A histidine sits on a loop of the target, between an aspartate and a proline, and several side chains of a nanobody gather around this short stretch. The target is an ArsR regulatory protein from Actinomycetes, or possibly one domain of it. All structures and outcomes here are computed, so calling a binder stronger or weaker describes a predicted interface that no experiment has tested.

Target sequence: MPEEVLAIINAIGNSARTEMLRHLSSRAMSTRELADAVGVEHSRILRHLAVLEDLDLVVADHPRGQRRGVGRVVLWTTNRKRVEELGRRWTDYATSRRPSSAAQD

Starting nanobody: QVQLVESGGGLVQAGGSLRLSCAASGSISSFAAVGWYRQAPGKQRDFLAVIFNTDITNYADSVKGRFTISRDNAKNTAYLQMNSLKVEDTAVYYCAAWRSGPDATDYWGQGTQVTVSS

Computed backbone of the complex, before any changes:
Amino acid sequence: MPEEVLAIINAIGNSARTEMLRHLSSRAMSTRELADAVGVEHSRILRHLAVLEDLDLVVADHPRGQRRGVGRVVLWTTNRKRVEELGRRWTDYATSRRPSSAAQD
Amino acid sequence: QVQLVESGGGLVQAGGSLRLSCAASGSISSFAAVGWYRQAPGKQRDFLAVIFNTDITNYADSVKGRFTISRDNAKNTAYLQMNSLKVEDTAVYYCAAWRSGPDATDYWGQGTQVTVSS
Repeated sequence: MPEEVLAIINAIGNSARTEMLRHLSSRAMSTRELADAVGVEHSRILRHLAVLEDLDLVVADHPRGQRRGVGRVVLWTTNRKRVEELGRRWTDYATSRRPSSAAQD
Repeated sequence: QVQLVESGGGLVQAGGSLRLSCAASGSISSFAAVGWYRQAPGKQRDFLAVIFNTDITNYADSVKGRFTISRDNAKNTAYLQMNSLKVEDTAVYYCAAWRSGPDATDYWGQGTQVTVSS
């Protein structure tokens, strides 16, 4: 199994992370808003966001070096292009399609 | 590596307008987000605006309604349209671009000076 296919399975094989991606596709949200929408404790949202961010599935409205500061609220959104790319790679693998060299890169 | 170069800064009277450009040496659409920041001497770098690759935008309260971020992927350029400029807007303006993922490298331009005179 290609590493990128395994990575998406590990990330989205969690119902909370999948619901987070769905909510974050409709609008940018703070971690507090997201915790309320998904019904998961705030500390767990932070851990889930770290997993999703490391896979480029979500993106913050600040780069990592600019997220600290008094009163700064970081907003998150789903990286739709990345979700679609990984979904395509998963589908191609599951249906035994041959990926193009551009798709592999 | 990707380079970002700001242009369009300069001296402008209060109430005036400027349009800043941020040209990328690579594909600007490869970034998850592009944003604008500014820094006055002796102050922290302030967030102004962000545009995501989904075209969702967000603005700092201090510039909402006066500044508009946009991008043109075909030209590999992001823009900051600044209207109703105030003396308080005097700063060095920086564009930034970033991806999510394990390569958390943030890309920054060298900055362009905006000076608003009364």

Residues are numbered sequentially along each chain, without an antibody numbering scheme. The histidine is the target's H62, and the binder meets it with framework residues Y37 and F47 and with W98 of CDR3. Binder CDR2 lies against the target's strand residues V59, A60 and T77, while CDR3 reaches the target's acidic E53 and D56. Every swap is made in the binder, and each mutant is compared with the incumbent, the best design so far.

What does V50I do to the starting nanobody?

Result: The mutant is expected to be a much weaker binder. Binder V50, in CDR2, packs against the target's D61. Isoleucine keeps the branched, nonpolar character and adds just one carbon, yet the mutant cannot be placed on the target with confidence. The space may be too tight for the addition, though there are no dependable new contacts to confirm this. Valine stays.

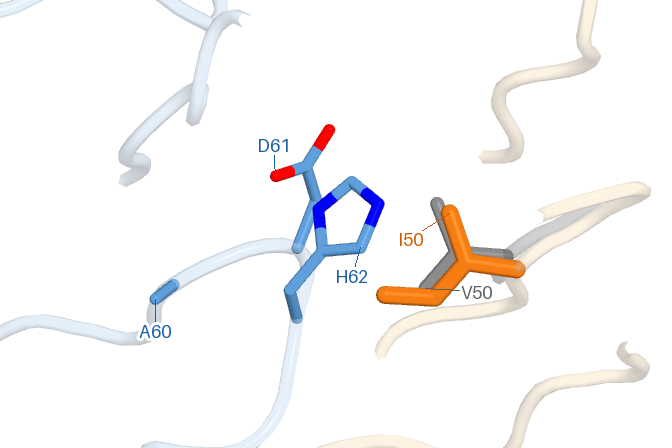
V50I near the target's A60, D61 and H62, with the old side chain in gray, the new one in orange and target residues in blue. Dashes in these pictures mark polar contacts in a single prediction; a bond that most other predictions lack is treated as absent in the text.

How does S29E, in CDR1, compare?

Result: Predicted binding is about the same. The binder's serine only grazes the target's K81, whereas glutamate forms a salt bridge with it. A charge pair at the edge of an interface can be worth little, perhaps because water already serves both partners well. The swap is not kept.

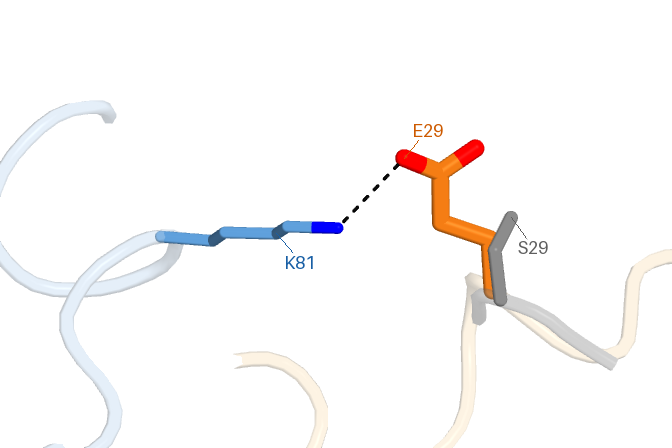
S29E beside the target's K81.

What follows from W98I, in CDR3?

Result: A far weaker binder is expected. Binder W98 hydrogen-bonds to the backbone of the target's A60 and lies against D61, H62 and P63. Isoleucine has neither the broad ring nor its NH donor, and the mutant finds no reliable pose. Tryptophan probably anchors the binder on this loop, although one swap cannot separate the value of its shape from that of its hydrogen bond.

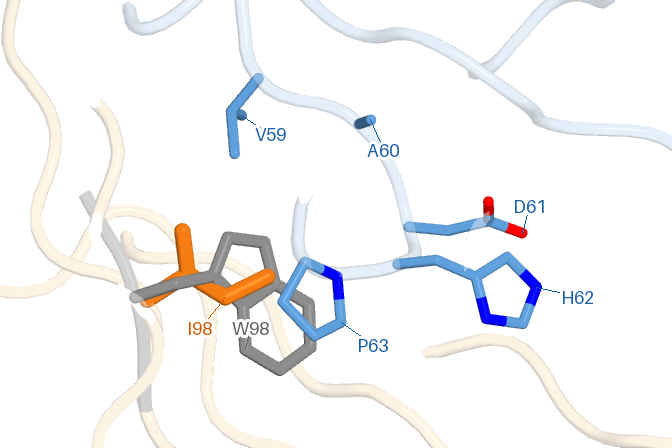
W98I, laid onto the earlier design's pose, with target residues V59 through P63.

Further along CDR3, what is the effect of S100V?

Result: This mutant is expected to bind more weakly. Binder S100 rests against the target's E53 and D56, and makes hydrogen bonds from its own backbone to D56 and to the backbone of V58. Valine still touches E53 and D56 and adds V59, but makes neither bond; the backbone of binder G101 bonds to D56 instead. A branched, greasy side chain seems a poor fit for this close, polar spot. The starting design remains the incumbent.

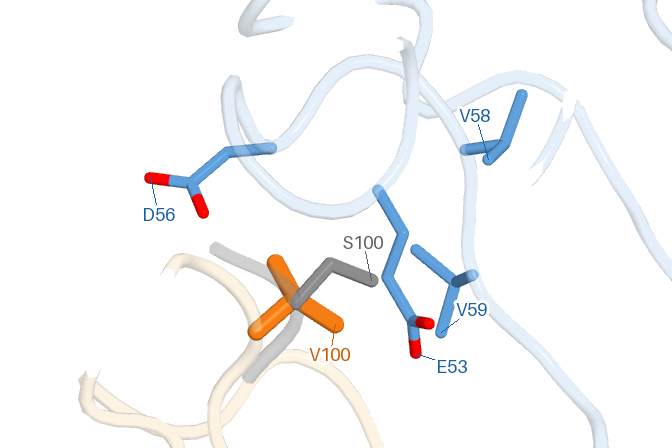
S100V among the target's E53, D56, V58 and V59.

How does D106E, also in CDR3, fare?

Result: The mutant is expected to be a stronger binder. Glutamate keeps the charge, extends it by one carbon and packs on the target's P63 just as aspartate does. Elsewhere, binder S100 trades its hydrogen bond with the target's V58 backbone for one with E53. These contacts do not clearly explain the gain, though the extra reach may suit the target loop beyond P63. D106E is carried forward as the new incumbent.

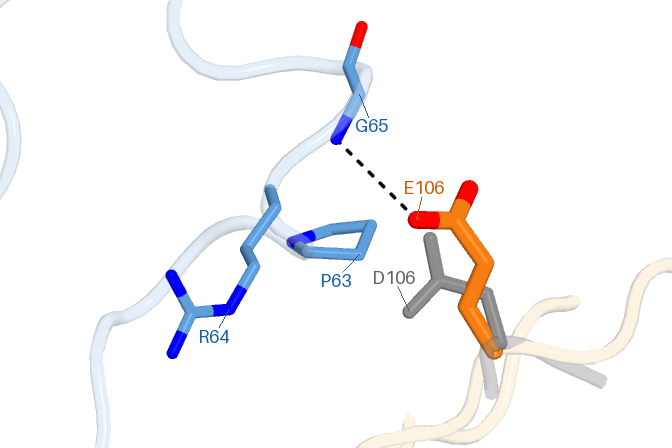
D106E next to the target's P63, R64 and G65.

With E106 in place, what does S100K do?

Result: Expect a much weaker binder. A positive charge might seem a natural partner for the target's E53 and D56, both of which hydrogen-bond with binder S100. Yet lysine makes no lasting contact with the target, and the neighbouring binder G101 loses its backbone bond to E53. The long side chain probably cannot be accommodated where the loop approaches so closely.

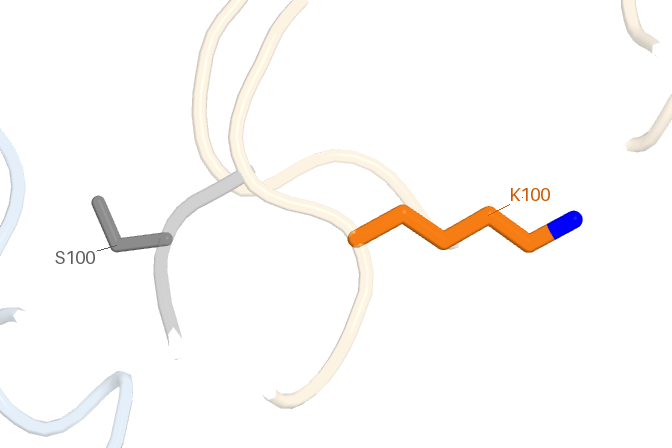
S100K, with the earlier binder laid onto the mutant's pose.

What happens with N53H, in CDR2?

Result: Binding is predicted to weaken. Binder N53 hydrogen-bonds to the target's N79. Histidine gives up that bond, packs on N79 and K81, and bonds to the backbone of R80. Binder S100 also switches from the target's E53 back to V58. The ring touches more of the target, but the compact amide appears to be the better match, and it stays.

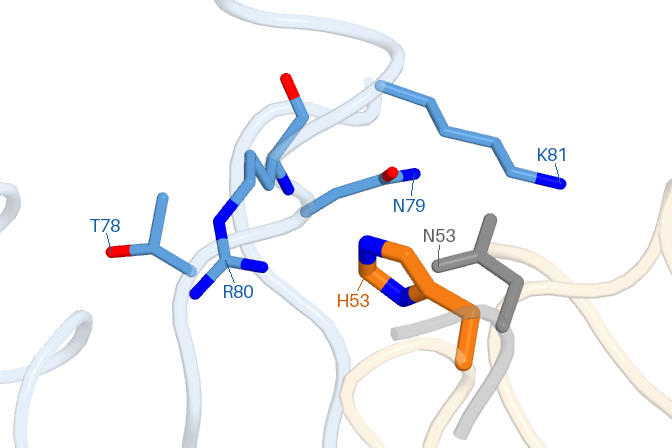
N53H beside the target's T78, N79, R80 and K81.

And N58D, in the same CDR?

Result: This too is expected to be a weaker binder. Binder N58 hydrogen-bonds to the target's D61. Aspartate has nearly the same shape, but replaces the amide's donor group with a negative charge close to that of D61. Repulsion and the lost bond are the likely cost, and a new contact between binder T54 and the target's R80 does not make up for it.

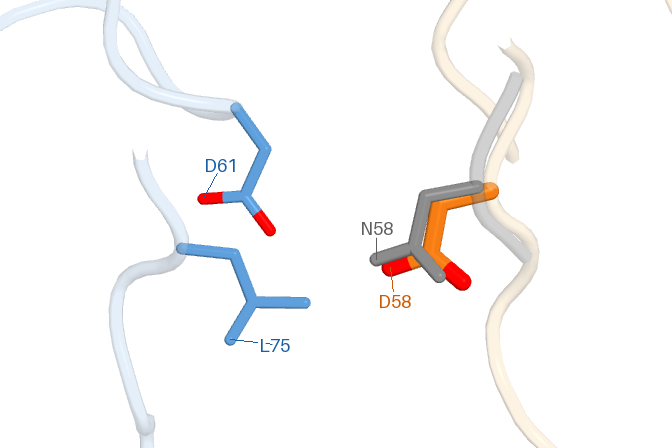
N58D near the target's D61 and L75.

Returning to binder position 50, how does V50L compare with the incumbent?

Result: The prediction is for a far weaker binder. Valine's packing against the target's D61 gives way to a complex with no trustworthy arrangement. Leucine and isoleucine branch at different points, but each is one carbon larger than valine. Their shared outcome suggests that size is the limit here.

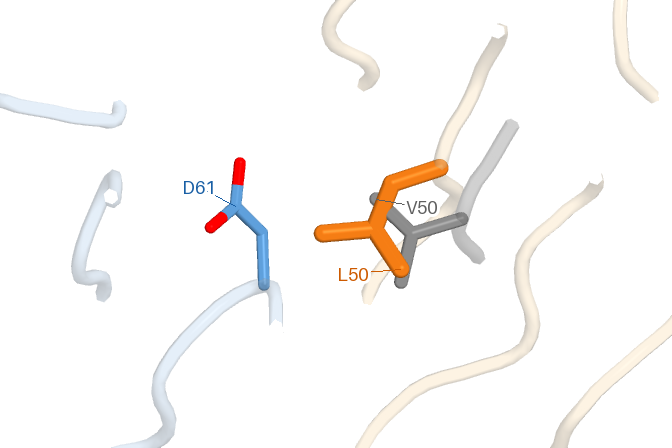
V50L beside the target's D61.

What does F52H do in CDR2?

Result: The mutant is expected to bind much more weakly. Binder F52 spreads over the target's V59, A60, D61 and T77. Histidine is also flat and aromatic, but smaller and more polar, and with it the model settles on no convincing pose. This patch of strand seems to call for a nonpolar ring.

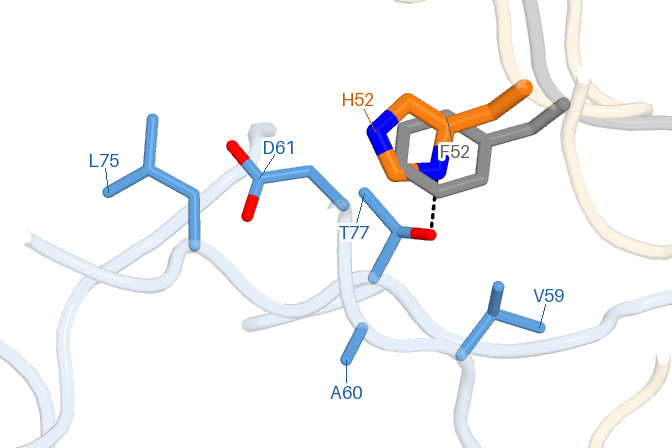
F52H with the target's V59, A60, D61, L75 and T77.

What comes of G101K, in CDR3?

Result: A weaker binder is expected. Binder G101 makes a backbone-to-backbone hydrogen bond with the target's E53. Lysine loses it, packs on D56 and brings its positive charge near the target's R82. Binder S100 lets go of E53 and bonds to the target's V58 and R64, while binder T54 touches R80. The loop apparently rearranges to house the side chain, and charge repulsion may add to the cost.

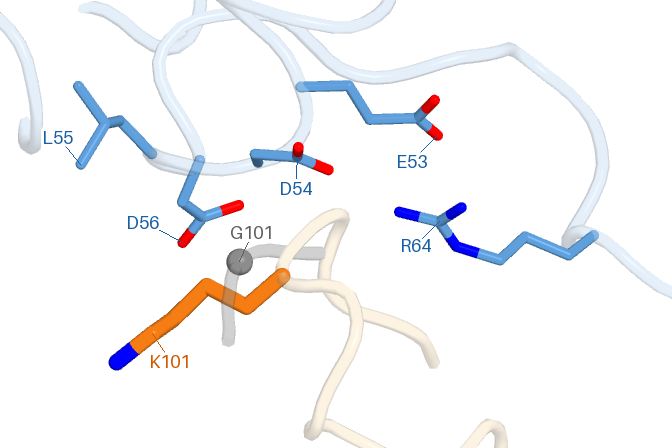
G101K near the target's E53, D54, L55, D56 and R64.

How does the incumbent respond to F52P?

Result: Predicted binding becomes far weaker. Where phenylalanine covers four target residues, proline only brushes V59. Binder N53, W98 and S100 lose their hydrogen bonds to the target's N79, A60 and E53, respectively, although binder A104 gains a contact with R64. Proline removes the aromatic surface and constrains the backbone, and the spread of the losses suggests that F52 helps seat the whole binder.

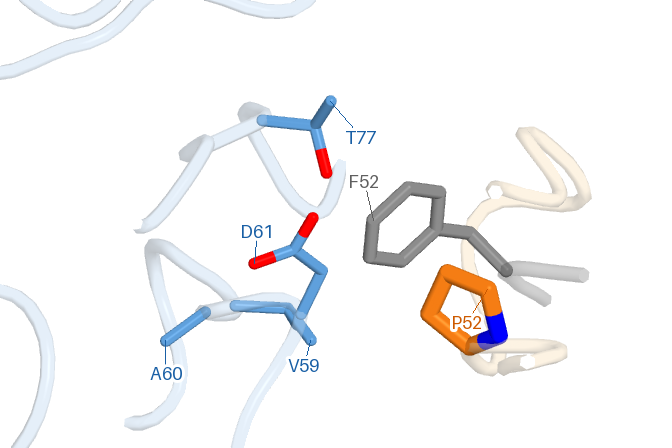
F52P facing the target's V59, A60, D61 and T77.

What does S100V do now that the binder carries E106?

Result: Once again, the mutant is expected to be a weaker binder. Valine packs on the target's E53 and D56 but makes neither of serine's hydrogen bonds to them. Further away, binder Y37 loses its bond to the target's H62. The same outcome in both backgrounds points to a local mismatch between valine and this site.

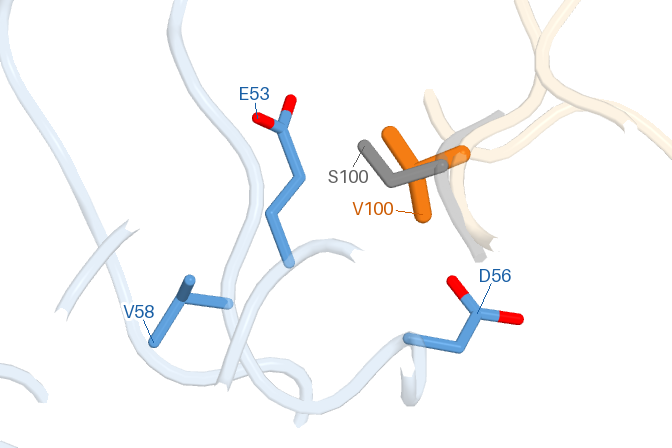
S100V in the E106 background, with the target's E53, D56 and V58.

What is the effect of F52Y?

Result: This swap is expected to give a much weaker binder. Tyrosine adds only a hydroxyl, and still packs on the target's V59, D61 and T77, but no longer on A60. Binder S100 shifts from the target's E53 to V58, and binder P102 touches D54. These modest changes do not fully account for so large a drop. The hydroxyl may nudge the ring out of place, which, together with histidine and proline, suggests a site closely fitted to phenylalanine.

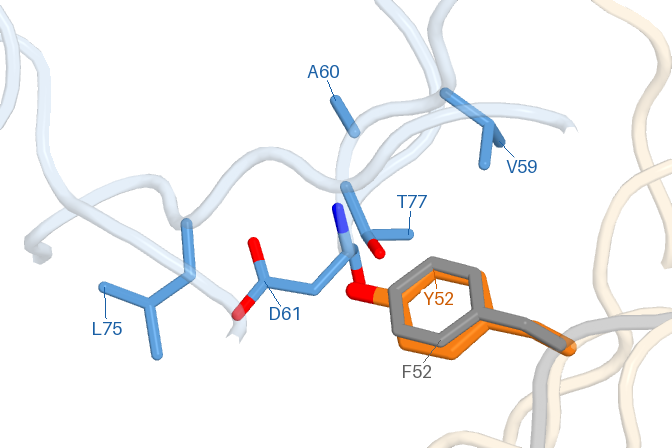
F52Y with the target's V59, A60, D61, L75 and T77.

How does S100G fare?

Result: A stronger binder is expected. Glycine gives up serine's packing and hydrogen bond with the target's E53 but keeps the backbone bond to D56, and binder A104 comes to rest on the target's R64. Since valine and lysine both do worse than serine, a reasonable inference is that this position benefits from little bulk, and perhaps from backbone freedom, more than from side-chain contacts. S100G joins D106E in the incumbent.

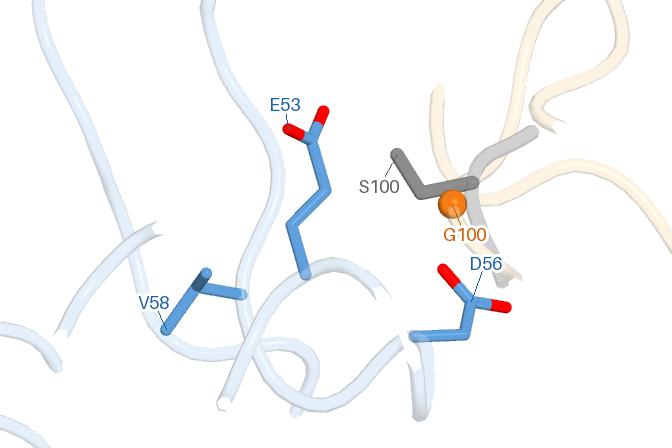
S100G beside the target's E53, D56 and V58.

Next to that glycine, what does G101N do?

Result: The mutant is expected to be a far weaker binder. The backbone bond from binder G101 to the target's E53 disappears, and asparagine only skims E53, D54 and D56. Binder A104 leaves the target's R64, and binder I56 picks up a contact with R27. Neutral asparagine and charged lysine both lose the same bond, so the loop probably needs glycine's small size or flexibility to make it. G101 stays.

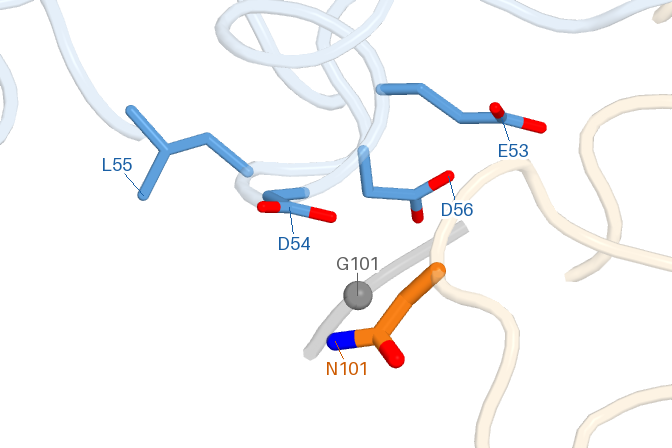
G101N near the target's E53, D54, L55 and D56.

The best design overall is the starting nanobody with D106E+S100G. It is expected to be a much stronger binder than the start, although confidence in its modelled interface is only moderate. In this model, binder E106 both packs on the target's P63 and hydrogen-bonds to the backbone of R64 and G65, consistent with a benefit from its longer reach.

Final nanobody: QVQLVESGGGLVQAGGSLRLSCAASGSISSFAAVGWYRQAPGKQRDFLAVIFNTDITNYADSVKGRFTISRDNAKNTAYLQMNSLKVEDTAVYYCAAWRGGPDATEYWGQGTQVTVSS

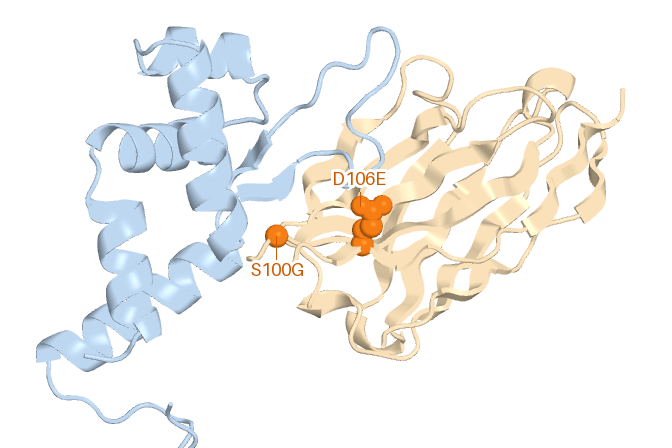
The whole final complex, with the target in pale blue, the binder in pale orange and the side chains that differ from the start as orange spheres.

The predictions favor a binder with two aromatic anchors: phenylalanine at 52 over the target's V59, A60, D61 and T77, and tryptophan at 98 along A60 through P63. Binder A32, Y37, F47 and W108 fill out the interface, though no swap tests them. In CDR3, the favored choices are glycines at 100 and 101, whose backbones bond to the target's D56 and E53, and glutamate at 106 beside P63. In CDR2, they are valine at 50 and asparagines at 53 and 58, the former bonding to the target's N79.

The predictions weigh against enlarging binder position 50, altering either aromatic anchor, adding bulk at 100 or 101, putting histidine at 53, or placing a negative charge beside the target's D61. A salt bridge to the target's K81 brings no predicted gain. In these models, close fit and backbone hydrogen bonds serve this target better than added charge pairs.